An arginine projecting from a strand of the target, a rhodanese domain-containing protein from flowering plants (Mesangiospermae), offered an antibody Fv several kinds of contact at once: a positive charge, a long side chain to lie against and an accessible backbone. The structures and binding effects described here all came from computational prediction, and none was measured.

The target sequence was: MAGIIKPEDVVTVDVNVAKDLLASGSRYLDVRTAEEYNNGHVDNAVSVPYMFMTQQGRVKNPDFLPQVSLVCKREERLVVGCNIGGRAMKACVDLLNDGYQQVTRMGGGYTAWAESRQETNK

The starting Fv was: VH: EVQLVQSGAEVKKPGESLKISCKGSGYTFTDYPQGWVRQMPGKGLEWMGDIDPEDSKTYYSEKFKVQVTISADKSISTAYLQWSSLKASDTAMYYCARTIDKSDPAFDYWGQGTLVTVSS VL: DIVMTQTPLSLSVTPGQPASISCRSSQSLESENILYELHWYLQKPGQSPQLLIYEEFFRHEGVPDRFSGSGSGTDFTLKISRVEAEDVGVYYCMQDNGITRTFGQGTKVEIK

This is the structural model for those sequences.
Amino acid sequence: MAGIIKPEDVVTVDVNVAKDLLASGSRYLDVRTAEEYNNGHVDNAVSVPYMFMTQQGRVKNPDFLPQVSLVCKREERLVVGCNIGGRAMKACVDLLNDGYQQVTRMGGGYTAWAESRQETNK
Amino acid sequence: EVQLVQSGAEVKKPGESLKISCKGSGYTFTDYPQGWVRQMPGKGLEWMGDIDPEDSKTYYSEKFKVQVTISADKSISTAYLQWSSLKASDTAMYYCARTIDKSDPAFDYWGQGTLVTVSS
Amino acid sequence: DIVMTQTPLSLSVTPGQPASISCRSSQSLESENILYELHWYLQKPGQSPQLLIYEEFFRHEGVPDRFSGSGSGTDFTLKISRVEAEDVGVYYCMQDNGITRTFGQGTKVEIK
């Protein structure tokens, strides 16, 4: 049934394939915290945090999907990344279940991206 | 090259104090919280607590909150687990471990363990 | 406090055969407010624990693809599609809420 996407259904690519996707017009959605984004990010990334750290624990951003819809259209090609990739998986599942059509997770996240691009400036 | 190296085995008597250490290398120490895990002889793993070495914020298991003190010295990339008065029931293997990051805290690297034996 | 209960506590497997380990939480890990995560560790005989699976289904670097994690809510499973001699040890699940953690009691896997 539509709207029942599982993590197994999410397409994951490595950093090199992600670079190719971005070079051919895909947009990068960074789901890390604002602090992580400000310390370094993929060029031209869109920043929408998936979750926040609080005194009660790890809390999902209740406005994640609304905030993405303000900056991304559902037909756009998106590459989604976090630090290692776990938050990105949860985000990809939510996006696909909300009707986004071309969502790809970048495996290894920003950690792997930064290691492959030692010359990338902020 | 990420390594967590723990201090050596200890043989102590009940009532003595003890401070064991875990030195991190191959990474930026203050970027990765660090936890302590107890394993009693022949038993499973028990989480004791975590510390964020950047600001020394600590979280304890309720079981261990009054039994131990967790601390860190970021100038030498070292975390500590400390007892003011050991009991025989503290005989166990103690592991330190590092988290993946501050947001996703699975323990991705572990120390070799410190065996603490407390006997009369 | 969340209690994690593993079954079975012990498992003997013929090499090459599959194995399945269950981990059940005392309350649902699917909260609207708190994002709980579930991880799996292996402790081989005489060694420190090592991360196998983080956040329910991601294999840590270097972990063979015969290991897989699944589950949600209260019920989580670690599967080994073909058990090898090097897979012997005690498997632990662990939940975390971002600030505190709980291990399951462990499942010992042996070769028949």
């Amino acid at each position: 049934m539509a709207g029942i996407i599982k993590p197994e259904d999410v397409v994951t690519v490595d950093v090199n394939v992600a670079k190719d996707l971005l070079a051919s017009g895909s947009r990068y959605l960074d789901v890390r915290t604002a602090e992580e984004y400000n310390n370094g990010h993929v060029d031209n990334a869109v920043s929408v945090p998936y979750m926040f750290m609080t005194q009660q624990g790890r809390v999902k951003n209740p406005d994640f999907l609304p905030q993405v819809s303000l900056v991304c259209k559902r037909e756009e090609r998106l590459v989604v990344g976090c630090n290692i990739g776990g938050r990105a998986m949860k985000a990809c599942v939510d996006l696909l279940n909300d009707g986004y059509q071309q969502v790809t997770r970048m495996g290894g996240g920003y950690t792997a991206w930064a290691e492959s691009r030692q010359e990338t400036n902020k | 090259e990420v390594q967590l190296v723990q201090s050596g085995a200890e043989v102590k008597k009940p009532g003595e104090s003890l401070k064991i250490s875990c030195k991190g290398s191959g990474y930026t120490f203050t970027d990765y919280p660090q936890g302590w895990v107890r394993q009693m002889p022949g038993k499973g793993l028990e989480w004791m607590g975590d510390i964020d070495p950047e600001d020394s914020k600590t979280y304890y298991s309720e079981k261990f909150k009054v039994q131990v003190t967790i601390s860190a010295d970021k100038s030498i990339s070292t975390a500590y687990l400390q007892w003011s008065s050991l009991k025989a029931s503290d005989t166990a293997m103690y592991y330190c471990a590092r988290t993946i990051d501050k947001s996703d805290p699975a323990f991705d690297y572990w120390g070799q363990g410190t065996l603490v034996t407390v006997s009369s | 406090d969340i209690v994690m209960t593993q079954t079975p506590l012990s498992l003997s497997v013929t090499p090459g055969q599959p194995a399945s380990i269950s981990c059940r939480s005392s309350q649902s890990l699917e909260s609207e407010n708190i994002l709980y995560e579930l991880h799996w560790y292996l402790q081989k005989p005489g060694q420190s624990p090592q991360l196998l699976i983080y956040e329910e289904f991601f294999r840590h670097e270097g972990v063979p693809d015969r290991f897989s994690g699944s589950g949600s809510g209260t019920d989580f499973t670690l599967k080994i599609s073909r058990v090898e001699a090097e897979d012997v040890g005690v498997y632990y699940c662990m939940q975390d809420n971002g600030i505190t953690r709980t291990f399951g009691q462990g499942t010992k896997v042996e070769i028949k």

Antibody residues carry the prefix H: or L: for the heavy or light chain, and target residues carry none. Numbering runs sequentially along each chain rather than following an antibody scheme.

In the starting model this arginine, Arg58, formed salt bridges with L:Glu37 and L:Asp96 and backbone hydrogen bonds with L:Leu35 and L:Asn97. CDR-H3 reached Asn83, Ile84 and Arg87, while CDR-L2 lay against the helix bearing Gly86, Met89 and Lys90. Each mutant was built on and compared with the working design, the best obtained up to that point, which was initially the starting Fv.

H:Ser103Phe, in CDR-H3, left predicted binding about the same. The serine had offered only a backbone hydrogen bond to Arg58. Phenylalanine kept it and also rested against Thr33, Met51, Phe52, Met53, Arg58 and Arg87. However, H:Asp101 lost its hydrogen bond to Asn83 and H:Asp104 its salt bridge to Arg87, so polar losses may have offset the added packing. The mutation was not retained.

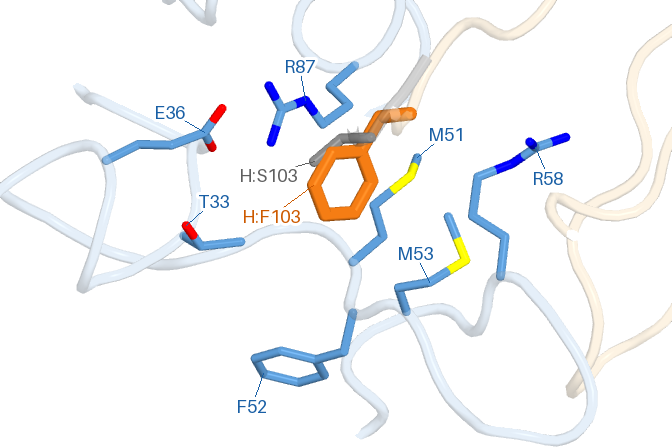
H:Ser103Phe near Thr33, Met51, Phe52, Met53, Arg58 and Arg87, with the old side chain gray, the new one orange and target residues blue. The close-ups each come from a single predicted structure, whose polar contacts are dashed; a bond that most other predictions lack is treated as absent in the text.

With L:Asn97Tyr/L:Gly98Tyr, in CDR-L3, predicted binding was weaker. The backbone hydrogen bond between L:Asn97 and Arg58 disappeared, and L:Tyr97 found no lasting partner. L:Tyr98 lay against Gln56, where the glycine had only grazed Met53 and Arg58, but L:Ile99 lost Gly57 and H:Ser103 lost its bond to Arg58. The bulky rings probably disturbed the fit of the loop, although neither could be blamed individually.

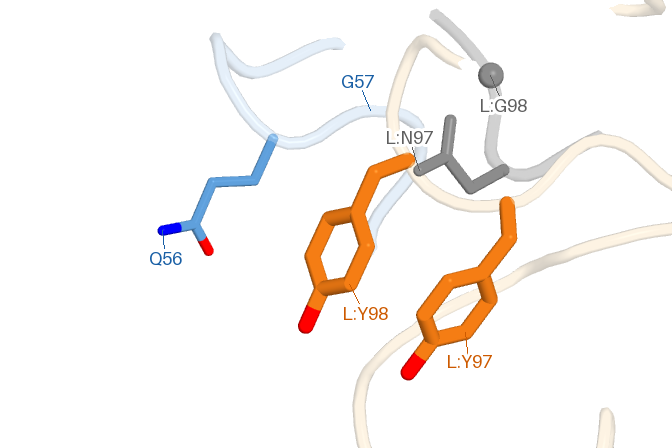
L:Asn97Tyr/L:Gly98Tyr beside Gln56 and Gly57, with the earlier binder superimposed on the new pose.

L:Asn97Ser made no appreciable difference to predicted binding. Serine preserved the backbone hydrogen bond to Arg58, and L:Ile34 gained contact with Gly57. Because that bond used main-chain atoms, either small polar residue could apparently support it. The working design kept its asparagine.

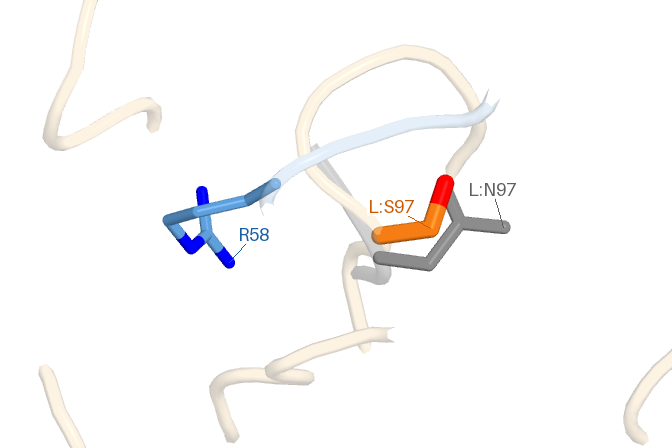
L:Asn97Ser shown with Arg58.

Predicted binding was likewise little changed by L:Phe57Val, in CDR-L2. The ring had rested on Pro7 and Met89, whereas the shorter valine made no persistent contact with the target. This hydrophobic patch therefore seemed to contribute little, and the mutation was set aside.

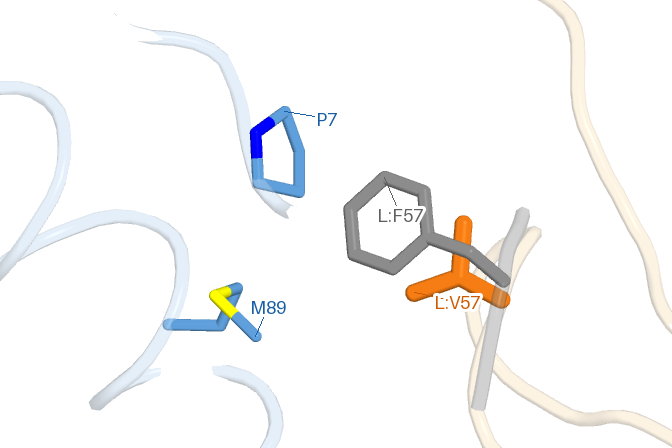
L:Phe57Val shown with Pro7 and Met89.

The CDR-L1 mutant L:Asn33Gly/L:Glu37Asp was predicted to bind about as well as the working design. Aspartate, though shorter than glutamate, still formed salt bridges with Arg58 and Lys90. Glycine made a backbone hydrogen bond with Lys60, which the asparagine had only brushed. The hydrogen bonds from H:Asp101 to Asn83 and H:Ser103 to Arg58 were lost, perhaps cancelling that gain, and neither mutation was kept.

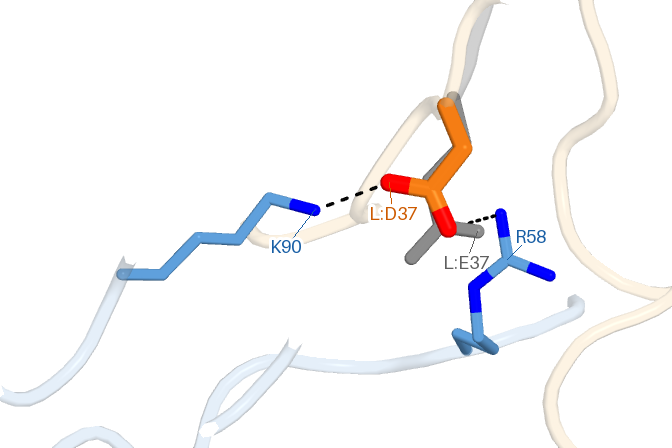
L:Glu37Asp beside Arg58 and Lys90.

H:Ile100Leu/L:Ile34Val also had little effect on predicted binding and was not adopted. In CDR-H3, leucine covered Ile84 as isoleucine had done. In CDR-L1, valine merely skimmed Gln56 and Arg58, giving up the firmer contact of L:Ile34 with Gln56. Together, these conservative aliphatic exchanges appeared to be tolerated.

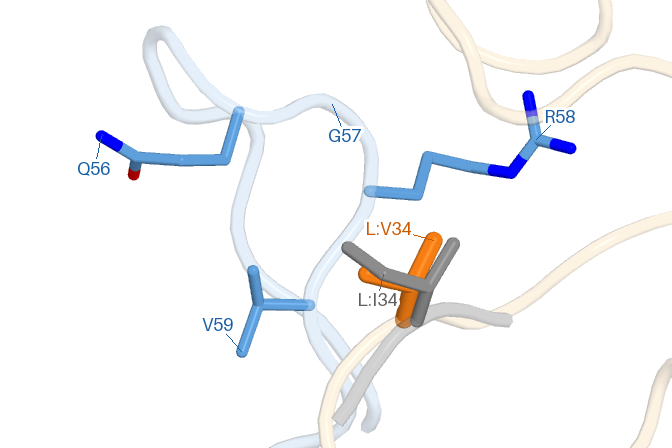
L:Ile34Val alongside Gln56, Gly57, Arg58 and Val59.

For H:Ser103Tyr/L:Phe58Asn, predicted binding was stronger. In place of the serine's backbone bond to Arg58, tyrosine packed against Thr33, Glu36, Met51 and Met53 and hydrogen-bonded to Glu35. In CDR-L2, asparagine exchanged the phenylalanine's packing on Gly86, Met89 and Arg105 for a hydrogen bond to Arg105. Elsewhere, H:Asp104 met Ile84, H:Pro105 met Arg58, and L:Tyr54 bonded to the Ile84 backbone.

A ring tipped with a hydroxyl plausibly suited a surface that mixed methionines with acidic residues, which could explain why phenylalanine at the same heavy-chain position had brought no gain. Neither mutation was tested alone, however, so the credit belonged to the pair. Both entered the working design.

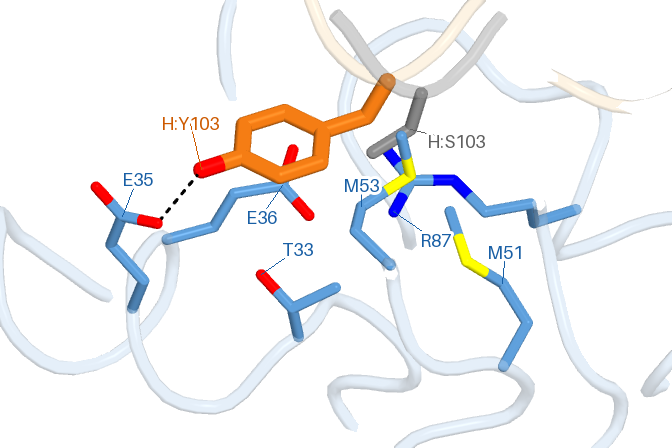
H:Ser103Tyr among Thr33, Glu35, Glu36, Met51, Met53 and Arg87.

On this background, L:Tyr36Asp/L:Glu56Trp left predicted binding essentially level and was not kept. L:Tyr36 had been in marginal contact with Arg58 and Lys90, and aspartate had no stable partner. Tryptophan replaced the salt bridge from L:Glu56 to Lys90 with packing against that lysine. Added packing by L:Leu35 on Lys90 and L:Ile99 on Gln55 may have helped balance the hydrogen bonds lost from L:Leu35 to Arg58 and from L:Tyr54 to Ile84.

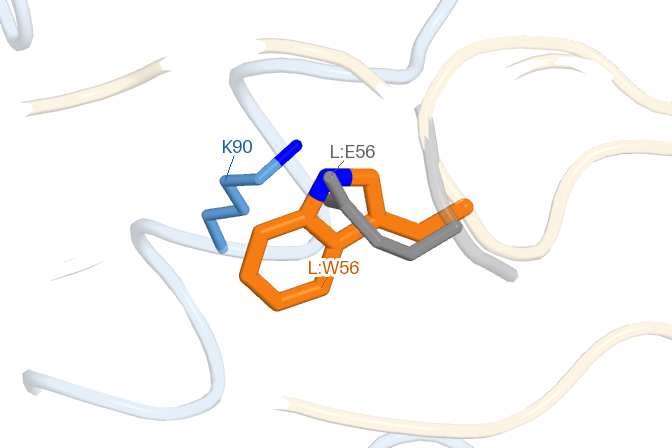
L:Glu56Trp next to Lys90.

Lengthening an acidic side chain in CDR-H3 by H:Asp104Glu produced no clear shift in predicted binding. Glutamate retained the salt bridge to Arg87 and the contact with Ile84 and also reached Asn83, but it remained near the like charge of Glu36. H:Lys102 gained a salt bridge to Glu35, while packing of H:Tyr103 on Met51 and L:Glu37 on Arg58 lapsed. Either acid seemed adequate, and aspartate stayed.

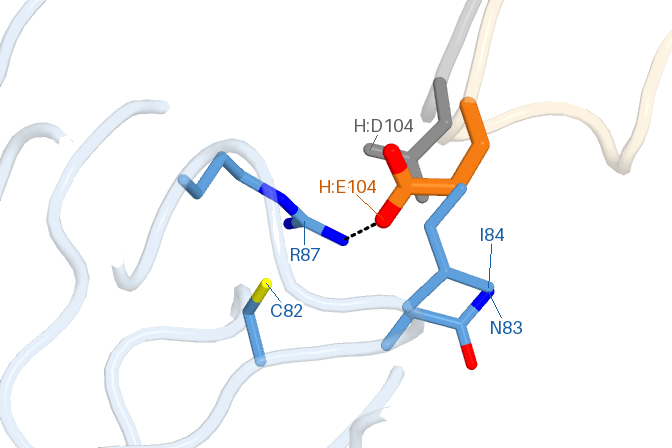
H:Asp104Glu with Cys82, Asn83, Ile84 and Arg87.

L:Asn33Gly, now made alone, was neutral for predicted binding. In this working design the asparagine already formed a backbone hydrogen bond with Lys60, and glycine simply preserved it. The side chain appeared dispensable, but its removal offered no advantage and was not carried forward.

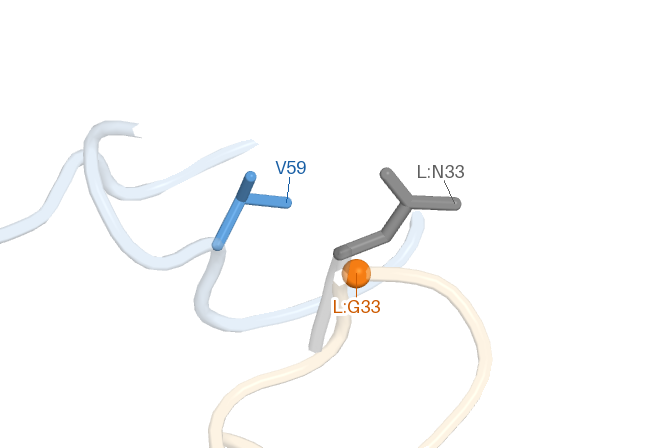
L:Asn33Gly shown with Val59.

After L:Ile99Thr, in CDR-L3, predicted binding was again comparable, and the working design stood. The smaller, more polar threonine stayed against Gln56 but no longer reached Gly57. Backbone bonds to Arg58 were lost at L:Asn97 and in part at L:Leu35, as was the packing of L:Glu37 on that arginine. The contacts did not explain why these losses cost so little.

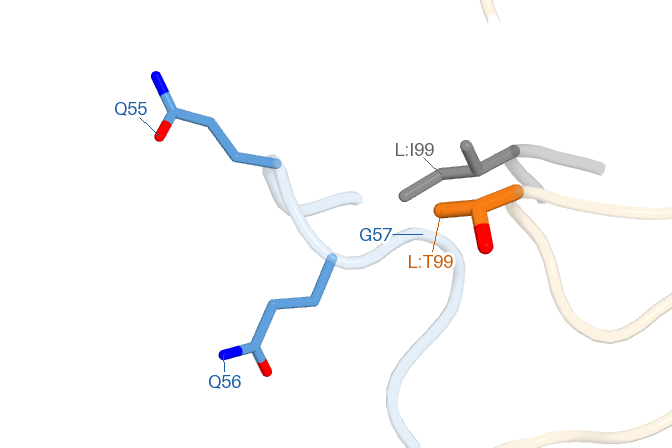
L:Ile99Thr near Gln55, Gln56 and Gly57.

L:Leu35Val/L:Glu37Arg, in CDR-L1, gave weaker predicted binding. Valine kept the leucine's backbone bonds to Arg58 and much of its packing, trading Tyr50 for Val59. Arginine lay against Lys90, placing a positive charge where glutamate had formed a salt bridge. Hydrogen bonds from H:Tyr103 to Glu35 and L:Asn33 to Lys60 also broke, although CDR-H3 gained contacts with Phe52 and Arg87. Charge repulsion was a likely cause, but a contribution from the valine could not be excluded.

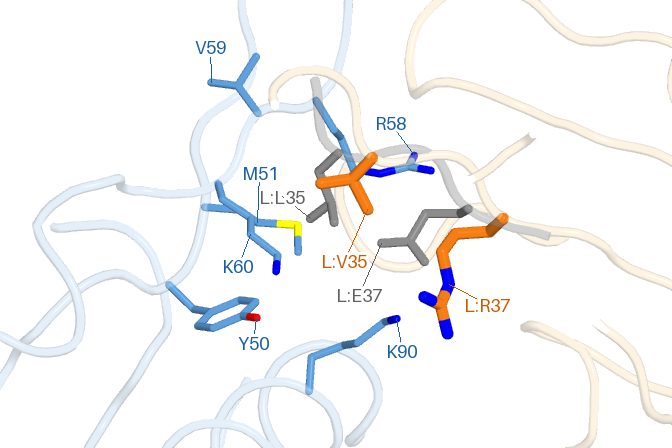
L:Leu35Val/L:Glu37Arg amid Tyr50, Met51, Arg58, Val59, Lys60 and Lys90.

L:Glu37Phe made predicted binding stronger. Glutamate had lain against Arg58 and paired with Lys90, whereas the ring gave up the salt bridge and settled among Arg58, Gly86, Arg87 and Lys90. L:Leu35 also reached Lys90, and L:Glu55 hydrogen-bonded to the Gly86 backbone. Arginine and lysine carry their charges on long hydrocarbon stems, and an aromatic face can interact favorably with both parts, so broad packing probably served this basic cluster better than an ion pair. The mutation joined the working design.

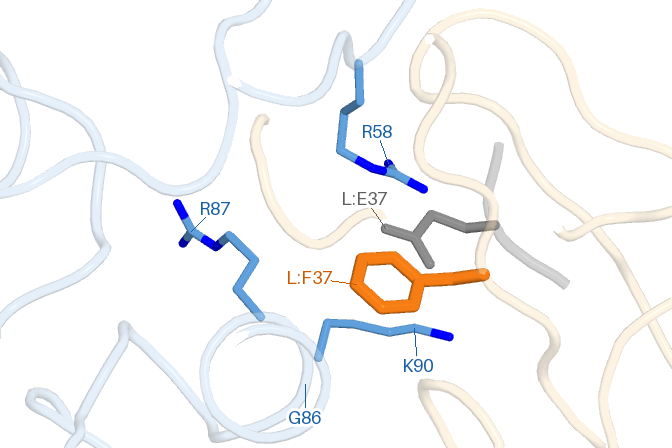
L:Glu37Phe among Arg58, Gly86, Arg87 and Lys90.

When L:Phe37Asp returned an acid to that position, predicted binding was weaker. Aspartate formed salt bridges with Arg58 and Lys90, but the ring's packing was gone, along with the contact of H:Asp104 with Ile84 and a backbone bond from L:Ser31 to Lys60. This supported the inference that filling the space mattered more than complementing its charge, and phenylalanine remained.

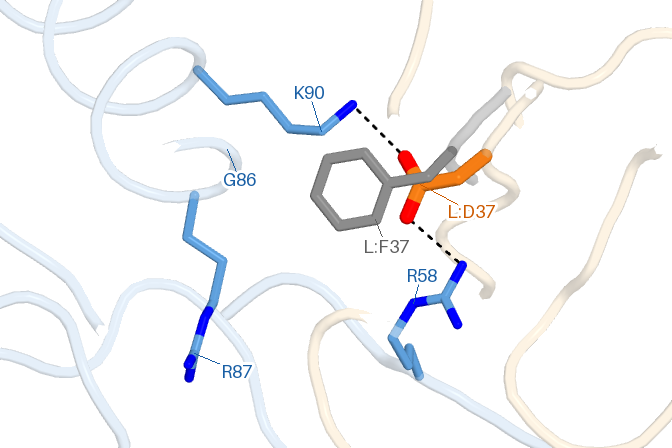
L:Phe37Asp with Arg58, Gly86, Arg87 and Lys90.

L:Phe57Tyr left predicted binding much as it was and was not retained. Tyrosine lay on Pro7 and Met89 just as phenylalanine had, and its hydroxyl gained no hydrogen bond to the target. Taken with the earlier valine, this suggested a permissive position.

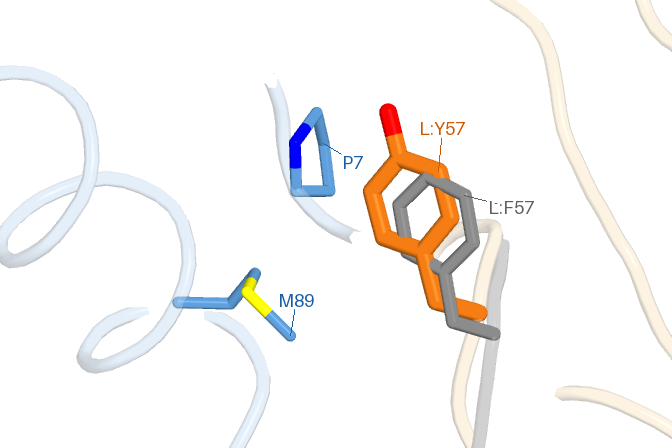
L:Phe57Tyr beside Pro7 and Met89.

The framework mutation L:Tyr54Trp led to weaker predicted binding. Tryptophan still packed against Ile84 but lacked the tyrosine's hydrogen bond to that residue's backbone. L:Phe37 also lost contact with Arg87, which H:Tyr103 now touched. The missing hydroxyl, the larger ring or both may have been responsible, and tyrosine was kept.

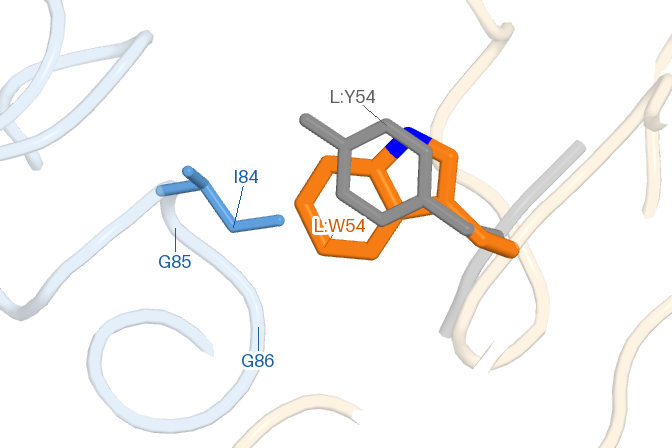
L:Tyr54Trp alongside Ile84, Gly85 and Gly86.

H:Pro105Gly, in CDR-H3, scarcely altered predicted binding. Proline had rested against Arg58, which glycine only grazed. Meanwhile H:Asp101 gained a salt bridge to Arg87, and H:Asp104 no longer sat close to Glu36. More favorable electrostatics may have compensated for the lost packing, and the working design was unchanged.

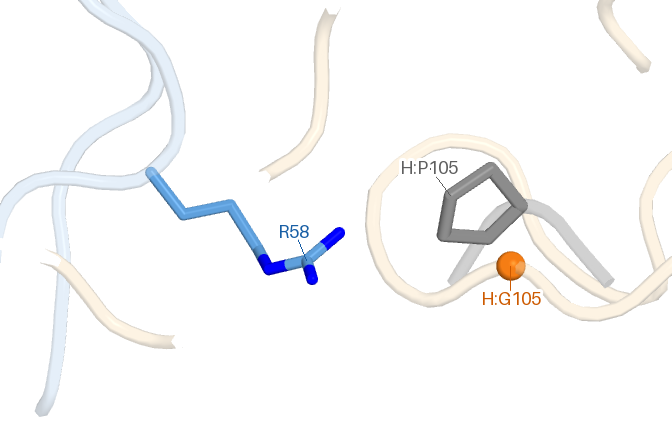
H:Pro105Gly shown with Arg58.

The best design overall was therefore H:Ser103Tyr/L:Glu37Phe/L:Phe58Asn. Its predicted binding was stronger than that of the starting Fv, although the interface was modelled with only moderate confidence.

Its sequence was: VH: EVQLVQSGAEVKKPGESLKISCKGSGYTFTDYPQGWVRQMPGKGLEWMGDIDPEDSKTYYSEKFKVQVTISADKSISTAYLQWSSLKASDTAMYYCARTIDKYDPAFDYWGQGTLVTVSS VL: DIVMTQTPLSLSVTPGQPASISCRSSQSLESENILYFLHWYLQKPGQSPQLLIYEEFNRHEGVPDRFSGSGSGTDFTLKISRVEAEDVGVYYCMQDNGITRTFGQGTKVEIK

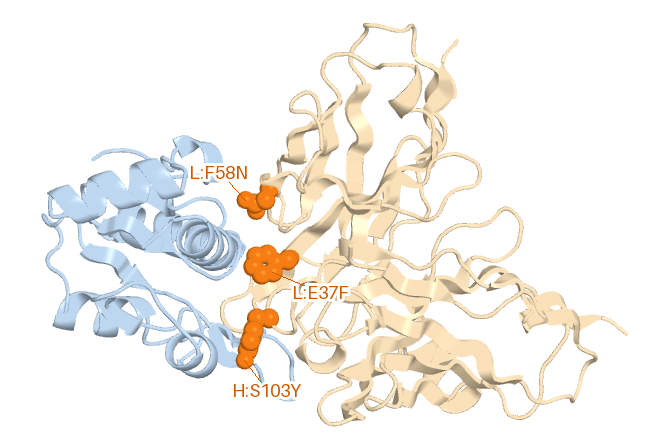
The whole final complex, with the target pale blue, the binder pale orange and the side chains of H:Ser103Tyr/L:Glu37Phe/L:Phe58Asn as orange spheres.

Taken together, the predictions favored a binder that held the backbone of the Arg58 to Lys60 strand and packed against the neighboring basic side chains. The clearest preference was for an aromatic ring at L:37, where phenylalanine outperformed both acids. Tyrosine was preferred to tryptophan at L:54, where it both covered and hydrogen-bonded to Ile84. Tyrosine at H:103, spanning Met51, Met53 and Glu35, was favored jointly with a small polar asparagine at L:58 facing Arg105. Around these, the best model retained aliphatic packing from L:Leu35 and H:Ile100, and acids at L:96, H:104 and L:56 opposite Arg58, Arg87 and Lys90, respectively, although none of these was shown to be essential.

The predictions argued against an acid or a base in place of the ring at L:37, with the caveat that arginine was tested only alongside another mutation, and against paired bulky rings at L:97 and L:98. They were largely indifferent to the substitutions tried at L:33, L:57, L:99 and H:105, making those positions the likeliest places to vary the antibody at little cost to predicted binding.